Biochemist: The target is an archaeal Holliday junction resolvase, an enzyme that cuts four-way DNA junctions. Its sequence is: MSSVYERELKGIFEGDEKTLSKITKTCSALEKGNYYLTQGKPFIVVRAAGSFGVDLVALRGDISFLMEIKSSNTDTLHFSSVDGKLQRQAEKMQRECEKTRTLPVYGFRLKGHGGDSWRLFTMEIQKLEGRAKILQNRLPKLALSKSGNFIMRWEDGLPLSDFLVYLCK

The starting binder is a nanobody, numbered sequentially rather than by an antibody scheme: QVQLVETGGGLVQAGGSLRLSCATSGFTGSGYREGWYRQAPGKERELVASIRDSGVIEYADSVKGRFTISRDNAKNTISLEMNSLKPDDTAVYYCNIRDTENPDNENWGQGTQVTVSS

Here is the predicted structure of the unmutated complex.
Amino acid sequence: MSSVYERELKGIFEGDEKTLSKITKTCSALEKGNYYLTQGKPFIVVRAAGSFGVDLVALRGDISFLMEIKSSNTDTLHFSSVDGKLQRQAEKMQRECEKTRTLPVYGFRLKGHGGDSWRLFTMEIQKLEGRAKILQNRLPKLALSKSGNFIMRWEDGLPLSDFLVYLCK
Amino acid sequence: QVQLVETGGGLVQAGGSLRLSCATSGFTGSGYREGWYRQAPGKERELVASIRDSGVIEYADSVKGRFTISRDNAKNTISLEMNSLKPDDTAVYYCNIRDTENPDNENWGQGTQVTVSS
Repeated sequence: MSSVYERELKGIFEGDEKTLSKITKTCSALEKGNYYLTQGKPFIVVRAAGSFGVDLVALRGDISFLMEIKSSNTDTLHFSSVDGKLQRQAEKMQRECEKTRTLPVYGFRLKGHGGDSWRLFTMEIQKLEGRAKILQNRLPKLALSKSGNFIMRWEDGLPLSDFLVYLCK
Repeated sequence: QVQLVETGGGLVQAGGSLRLSCATSGFTGSGYREGWYRQAPGKERELVASIRDSGVIEYADSVKGRFTISRDNAKNTISLEMNSLKPDDTAVYYCNIRDTENPDNENWGQGTQVTVSS
């Protein structure tokens, strides 16, 4: 259960002062400033309770996207693990996002990492338009293993502080 | 019963081109990924290119810019256009279809040999 990290990411996107002050205690001054941008341009964030294979829905008048959250003590997640459950979940989300022309976002929280500890990724969606397409182009895609399953490496992701700049400036 | 039939393999000189085709019959899944894998002697089978029912395409890094996958929905056929072939592309190429909702519903062709001479 990752409800702690779901509440953390929800609070960050909503611009919640308590959440922002806590997560940014060990961030650089630049990173902290970037996190606080959501106070000026907040999202409505709704828990989806696993609908469409996602954890959160982020809504704002200019952009909306679906978010799935993973947290780990290790910096690499192989989606083929656990009998392929992670891979099936990702493929379901990608298919639903393709049908609805919405941006899927994966958030990877590295446990025990201080500072700017979230990394963001996406999956390719062919029919995205407008700001969603621009954001897809700025987000790293989940990598593929030789067997064709997703791999998420924390170091390959876009820092959340940078993503917030794209969303708010 | 799902059948996948590959055609188009052969011997080609380095720098040359080949086009592989795979006709699929009997597949009934609504969510799926089709693709080409290859296996060189002594190596693991690896993804070369895939195309999903949605149209999303992925390529292995080693073939980006040289290979193109496409799908003809009317013929239930996928194709792999292979250009600028290198000896390292020598392998048996397999067509695959995988049900993304039922992982046990995965089907393979028998393979077609591609040999690239230097």

Where does it sit?

Structural biologist: Against a helical stretch of the target bearing Arg88, Glu91, Gln94, Arg95 and Glu98, and a neighbouring surface that includes Gln126, Leu144 and Lys146 through Gly148. All structures here are computed, so every effect on binding is a prediction, not a measurement.

Biochemist: What does Thr100Ser do in CDR3?

Structural biologist: Thr100 rests against the target's Glu91. The mutation is predicted to be strongly deleterious. No reliable pose emerges, but since serine lacks only a methyl group, nonpolar bulk may matter here.

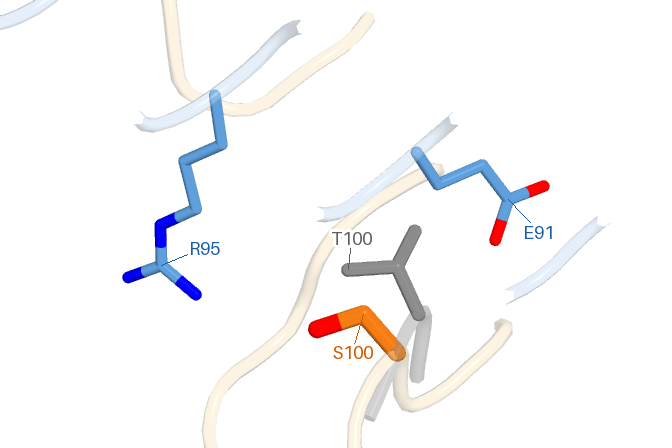
Thr100Ser, with the old side chain in gray, the new one in orange, and target residues Glu91 and Arg95 in blue. Only one of the repeated predictions is pictured each time, with dashes for its possible hydrogen bonds; the text counts only contacts that most of the models share.

Biochemist: And Ser54His with Glu101Tyr?

Structural biologist: Ser54 in CDR2 touches the target's Glu98, while Glu101 in CDR3 forms a salt bridge with its Arg95. The pair is predicted to be severely damaging, and the binder cannot be placed with confidence. Crowding or the lost charge could be responsible.

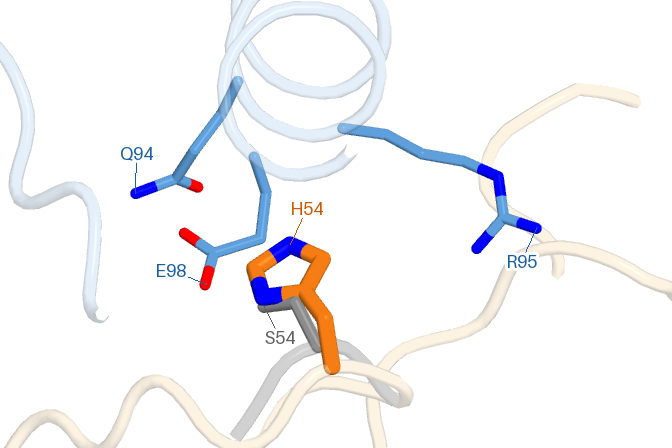
Ser54His beside target residues Gln94, Arg95 and Glu98.

Biochemist: What about Thr100Ile?

Structural biologist: This again replaces the threonine lying against the target's Glu91. It is predicted to be beneficial, and the candidate becomes the running best. Isoleucine keeps that contact, although the binder's Glu101 loses its salt bridge to the target's Arg95. Together with the serine result, this suggests that the position rewards nonpolar bulk, which can cover the hydrocarbon stems of charged side chains.

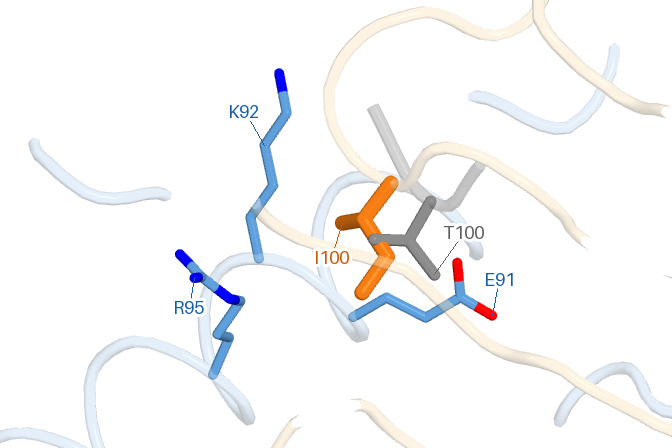
Thr100Ile among target residues Glu91, Lys92 and Arg95.

Biochemist: With Ile100 carried forward, how do Ser30Glu and Ser54Lys fare?

Structural biologist: The backbone of Ser30, in CDR1, hydrogen-bonds to the target's Arg95, and Ser54 meets its Glu98. The combination is predicted to be highly deleterious, leaving no dependable pose. Both new charges look complementary, so perhaps one or both long side chains fail to fit.

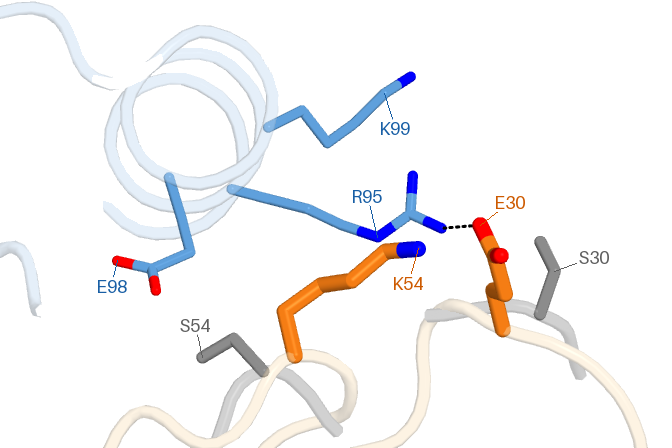
Ser54Lys and Ser30Glu with target residues Arg95, Glu98 and Lys99.

Biochemist: And Ser30Phe with Arg33Pro, both in CDR1?

Structural biologist: Ser30 has that backbone bond, while Arg33 forms a salt bridge with the target's Glu91 and a hydrogen bond to its Gly148 backbone. This candidate is predicted to be very damaging. Its placement is uncertain, but proline can make neither of arginine's interactions. Phenylalanine's share is unknown.

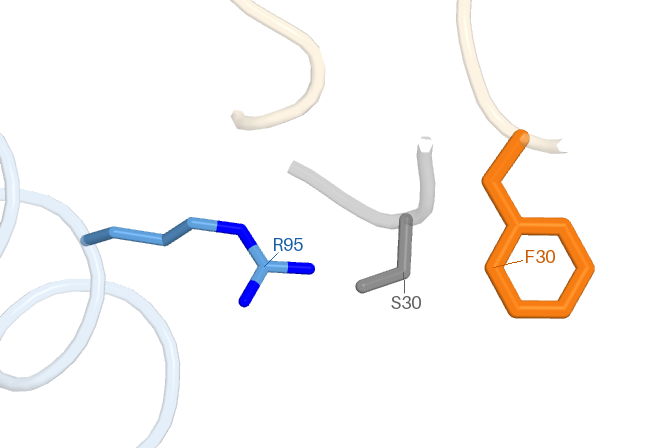
Ser30Phe laid onto the earlier design's pose, near target Arg95.

Biochemist: What happens with Ser30Asp and Gly55Asn?

Structural biologist: Ser30 bonds to the target's Arg95, and Gly55 in CDR2 just grazes its Gln126. Changing both is predicted to be strongly deleterious, with no convincing pose. The loop may need glycine's flexibility, or position 30 may prefer serine; the pairing cannot separate these.

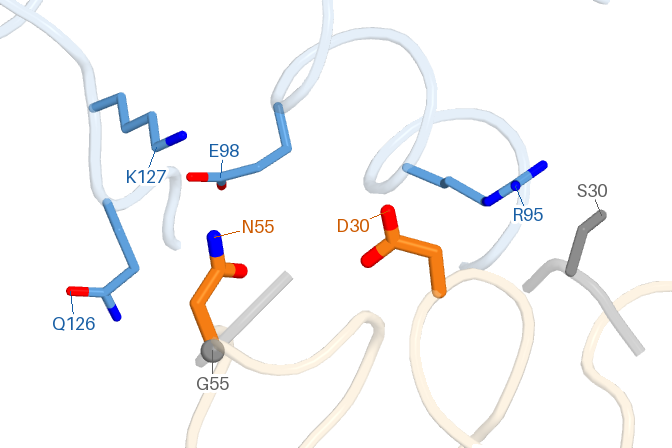
Gly55Asn and Ser30Asp with target residues Arg95, Glu98, Gln126 and Lys127.

Biochemist: How about Arg52Tyr in CDR2?

Structural biologist: In the running best, Arg52 leans on the target's Gln94 and hydrogen-bonds to it. Tyrosine is predicted to be advantageous and is carried forward. It lies against the target's Glu91 and hydrogen-bonds there instead. A rigid ring with a polar tip probably suits this helix, offering both contacts with less flexibility to lose.

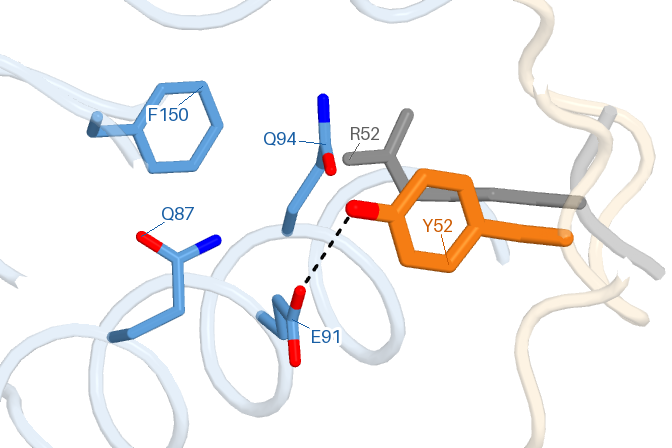
Arg52Tyr with target residues Gln87, Glu91, Gln94 and Phe150.

Biochemist: And Val56Ile with Glu58Gln, in the same loop?

Structural biologist: Val56 contacts the target's Glu98, and Glu58 its Leu144. Together the mutations are predicted to be beneficial, and both join the running best. Ile56 reaches the target's Gln94 as well as Glu98, while Gln58 stays on Leu144. The gain could come from wider packing, from removing a charge beside a hydrophobic residue, or both.

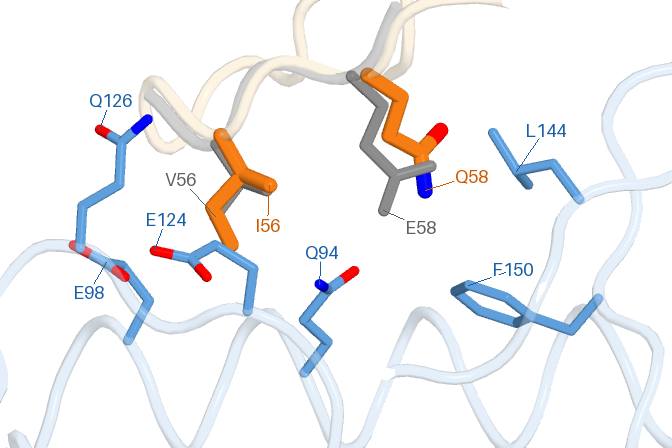
Val56Ile and Glu58Gln with target residues including Gln94, Glu98 and Leu144.

Biochemist: What does Arg33Pro do alone?

Structural biologist: Arg33 still hydrogen-bonds to the backbone of the target's Gly148. Proline is predicted to be severely damaging, and no trustworthy pose remains. It removes the donor side chain and may distort the binder's backbone, so it could have sufficed to spoil the earlier Ser30Phe pair.

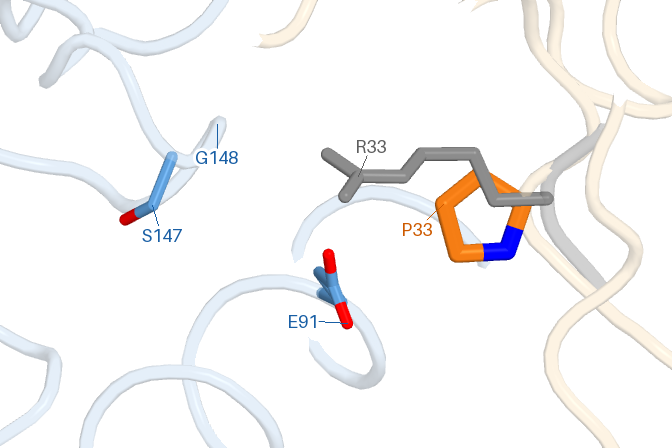
Arg33Pro laid onto the earlier design's pose, with target residues Glu91, Ser147 and Gly148.

Biochemist: What of Ile57Glu with Gln58Trp?

Structural biologist: In CDR2, Ile57 only brushes the target's Gln126, and Gln58 sits against its Leu144. This pair is predicted to be highly deleterious. Trp58 keeps the leucine contact, but Glu57 finds no steady partner. The binder's Arg33 and Ile56 gain packing on the target's Gly148 and Glu124, respectively, while Asp53 and Ile100 stop packing against its Arg95. Either mutation may be shifting the binder away from that arginine.

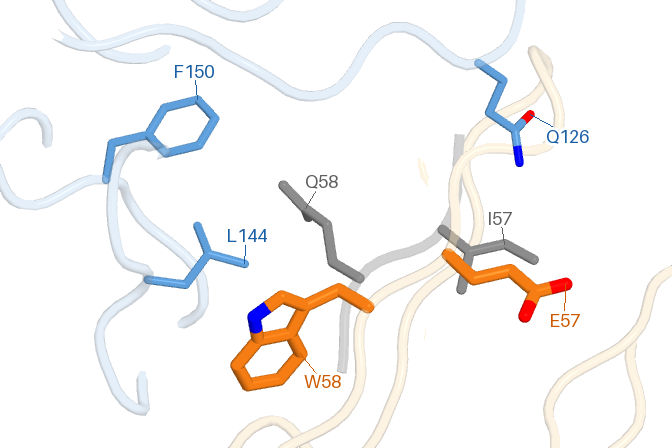
Gln58Trp and Ile57Glu with target residues Gln126, Leu144 and Phe150.

Biochemist: And Asp53Pro?

Structural biologist: Asp53, also in CDR2, nestles against the target's Arg95 in a salt bridge. Replacing it is predicted to be very damaging. With no reliable pose to inspect, the likely causes are the missing charge and proline's constraint on the loop.

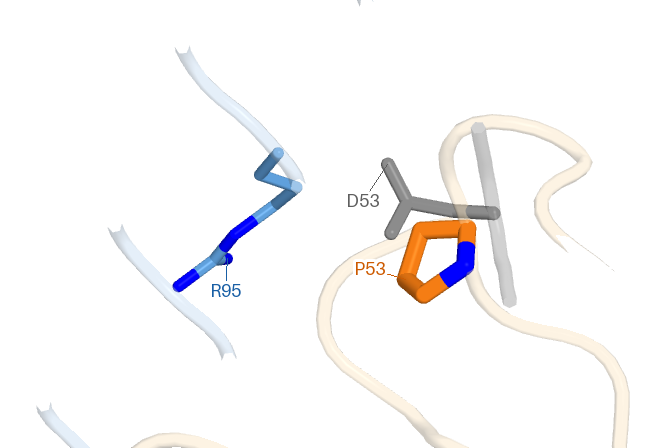
Asp53Pro beside target Arg95.

Biochemist: How does Pro103Met fare in CDR3?

Structural biologist: Pro103 touches the target's Arg88. Methionine is predicted to be neutral, so the running best keeps proline. Met103 spans the target's Gly84, Gln87 and Arg88. Elsewhere, the binder's Tyr37 gains packing on the target's Ser147, and the Ile57 backbone bonds to its Gln126. The contacts do not explain why no benefit follows.

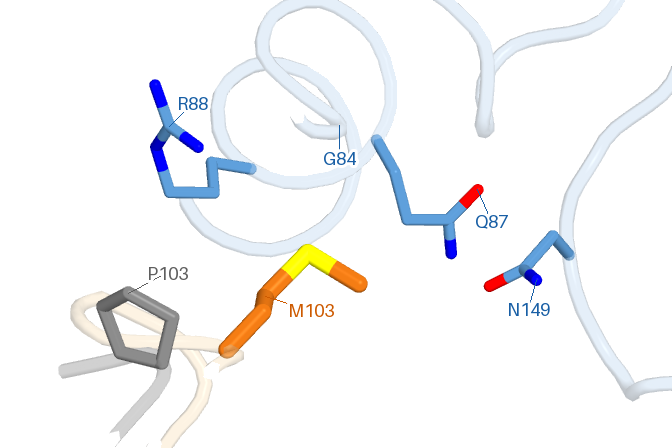
Pro103Met with target residues Gly84, Gln87, Arg88 and Asn149.

Biochemist: What about Ile56Asp?

Structural biologist: Ile56 lies across the target's Gln94 and Glu98. Aspartate there is predicted to be strongly deleterious. It touches the same residues but brings a negative charge close to Glu98, so repulsion, along with lost nonpolar surface, is the likely reason.

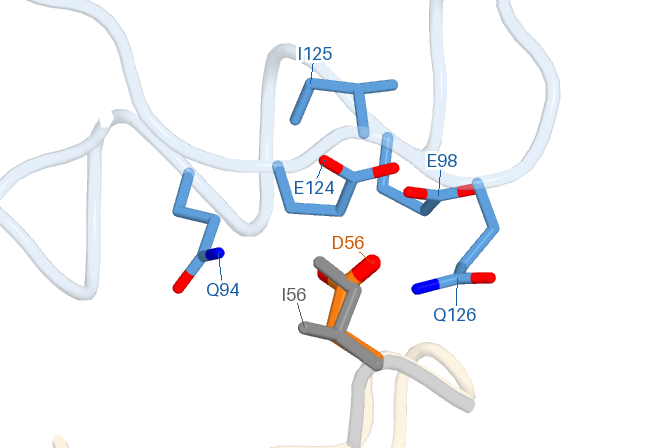
Ile56Asp with target residues including Gln94, Glu98 and Glu124.

Biochemist: And Gly31Asn in CDR1?

Structural biologist: Gly31 scarcely reaches the target's Arg95. The mutation is predicted to be tolerated, with essentially no change, and is not kept. Asn31 packs against that arginine and hydrogen-bonds to it, and the binder's Glu101 gains packing and a salt bridge with the target's Lys92. However, Ser54 and Ile100 lose their packing on the target's Glu98 and Arg95, respectively, so gains and losses may cancel.

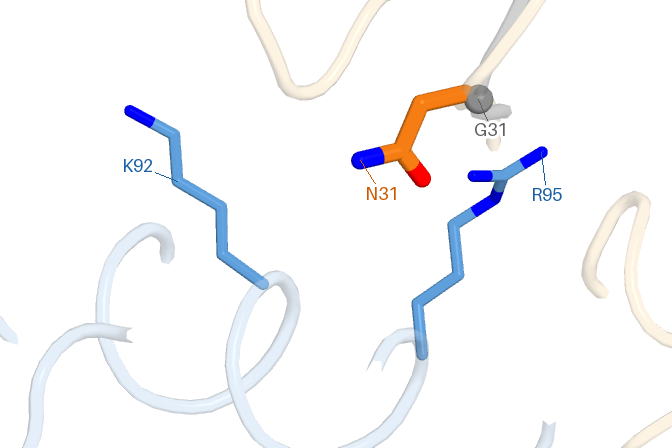
Gly31Asn near target residues Lys92 and Arg95.

Biochemist: What do Ile57Val and Arg98Leu do?

Structural biologist: Ile57 skims the target's Gln126, and the binder's Arg98, in CDR3, forms a salt bridge with the target's Glu91. The combination is predicted to be severely damaging. Val57 remains a marginal contact, while Leu98 has no stable partner. The binder's Arg33 and Tyr37 lose their hydrogen bonds to the target backbone, and Ile100 leaves the target's Arg95. Losing the salt bridge is a plausible cause, though neither mutation is isolated.

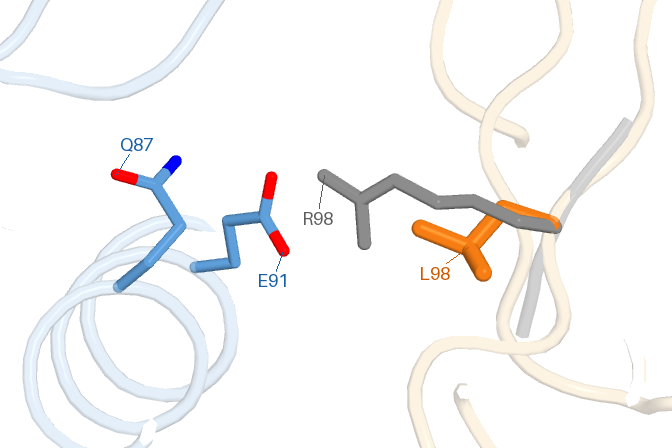
Arg98Leu with target residues Gln87 and Glu91.

Biochemist: Which design is best overall?

Structural biologist: The one carrying Arg52Tyr, Val56Ile, Glu58Gln and Thr100Ile. That set is predicted to be strongly beneficial relative to the start, and its interface is modelled with confidence. Its sequence is: QVQLVETGGGLVQAGGSLRLSCATSGFTGSGYREGWYRQAPGKERELVASIYDSGIIQYADSVKGRFTISRDNAKNTISLEMNSLKPDDTAVYYCNIRDIENPDNENWGQGTQVTVSS

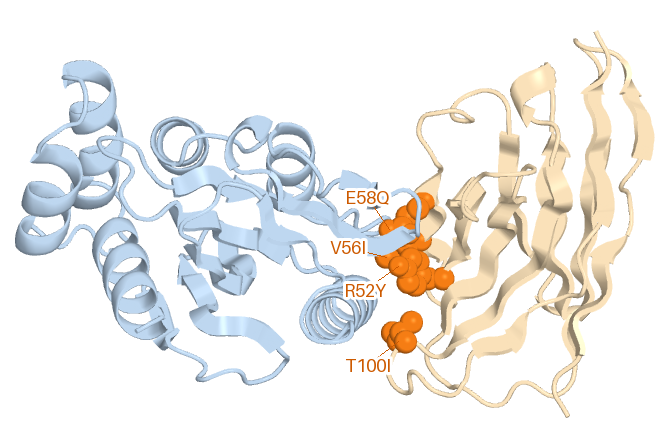
The final complex, with the target pale blue, the binder pale orange, and side chains that differ from the start as orange spheres.

Biochemist: So what does this target want from a binder?

Structural biologist: The predictions favor charge pairing surrounded by nonpolar packing along the target's helix. The binder's Arg98 pairs with the target's Glu91, and Asp53 with its Arg95. Around them, tyrosine at 52 and isoleucine at 100 are each favored, as is isoleucine at 56 together with glutamine at 58. On the adjacent surface, the binder's Arg33 and framework residues Tyr37 and Leu47 hydrogen-bond to the target backbone at Gly148, Ser147 and Lys146.

In the binder, the predictions disfavor proline at 33 or 53, serine at 100 and aspartate at 56. Evidence from paired mutations, which is less certain, argues for keeping 30, 54 and 55 small, retaining Arg98, and avoiding glutamate at 57 with tryptophan at 58. Extra contacts from 31 or 103 bring no predicted gain.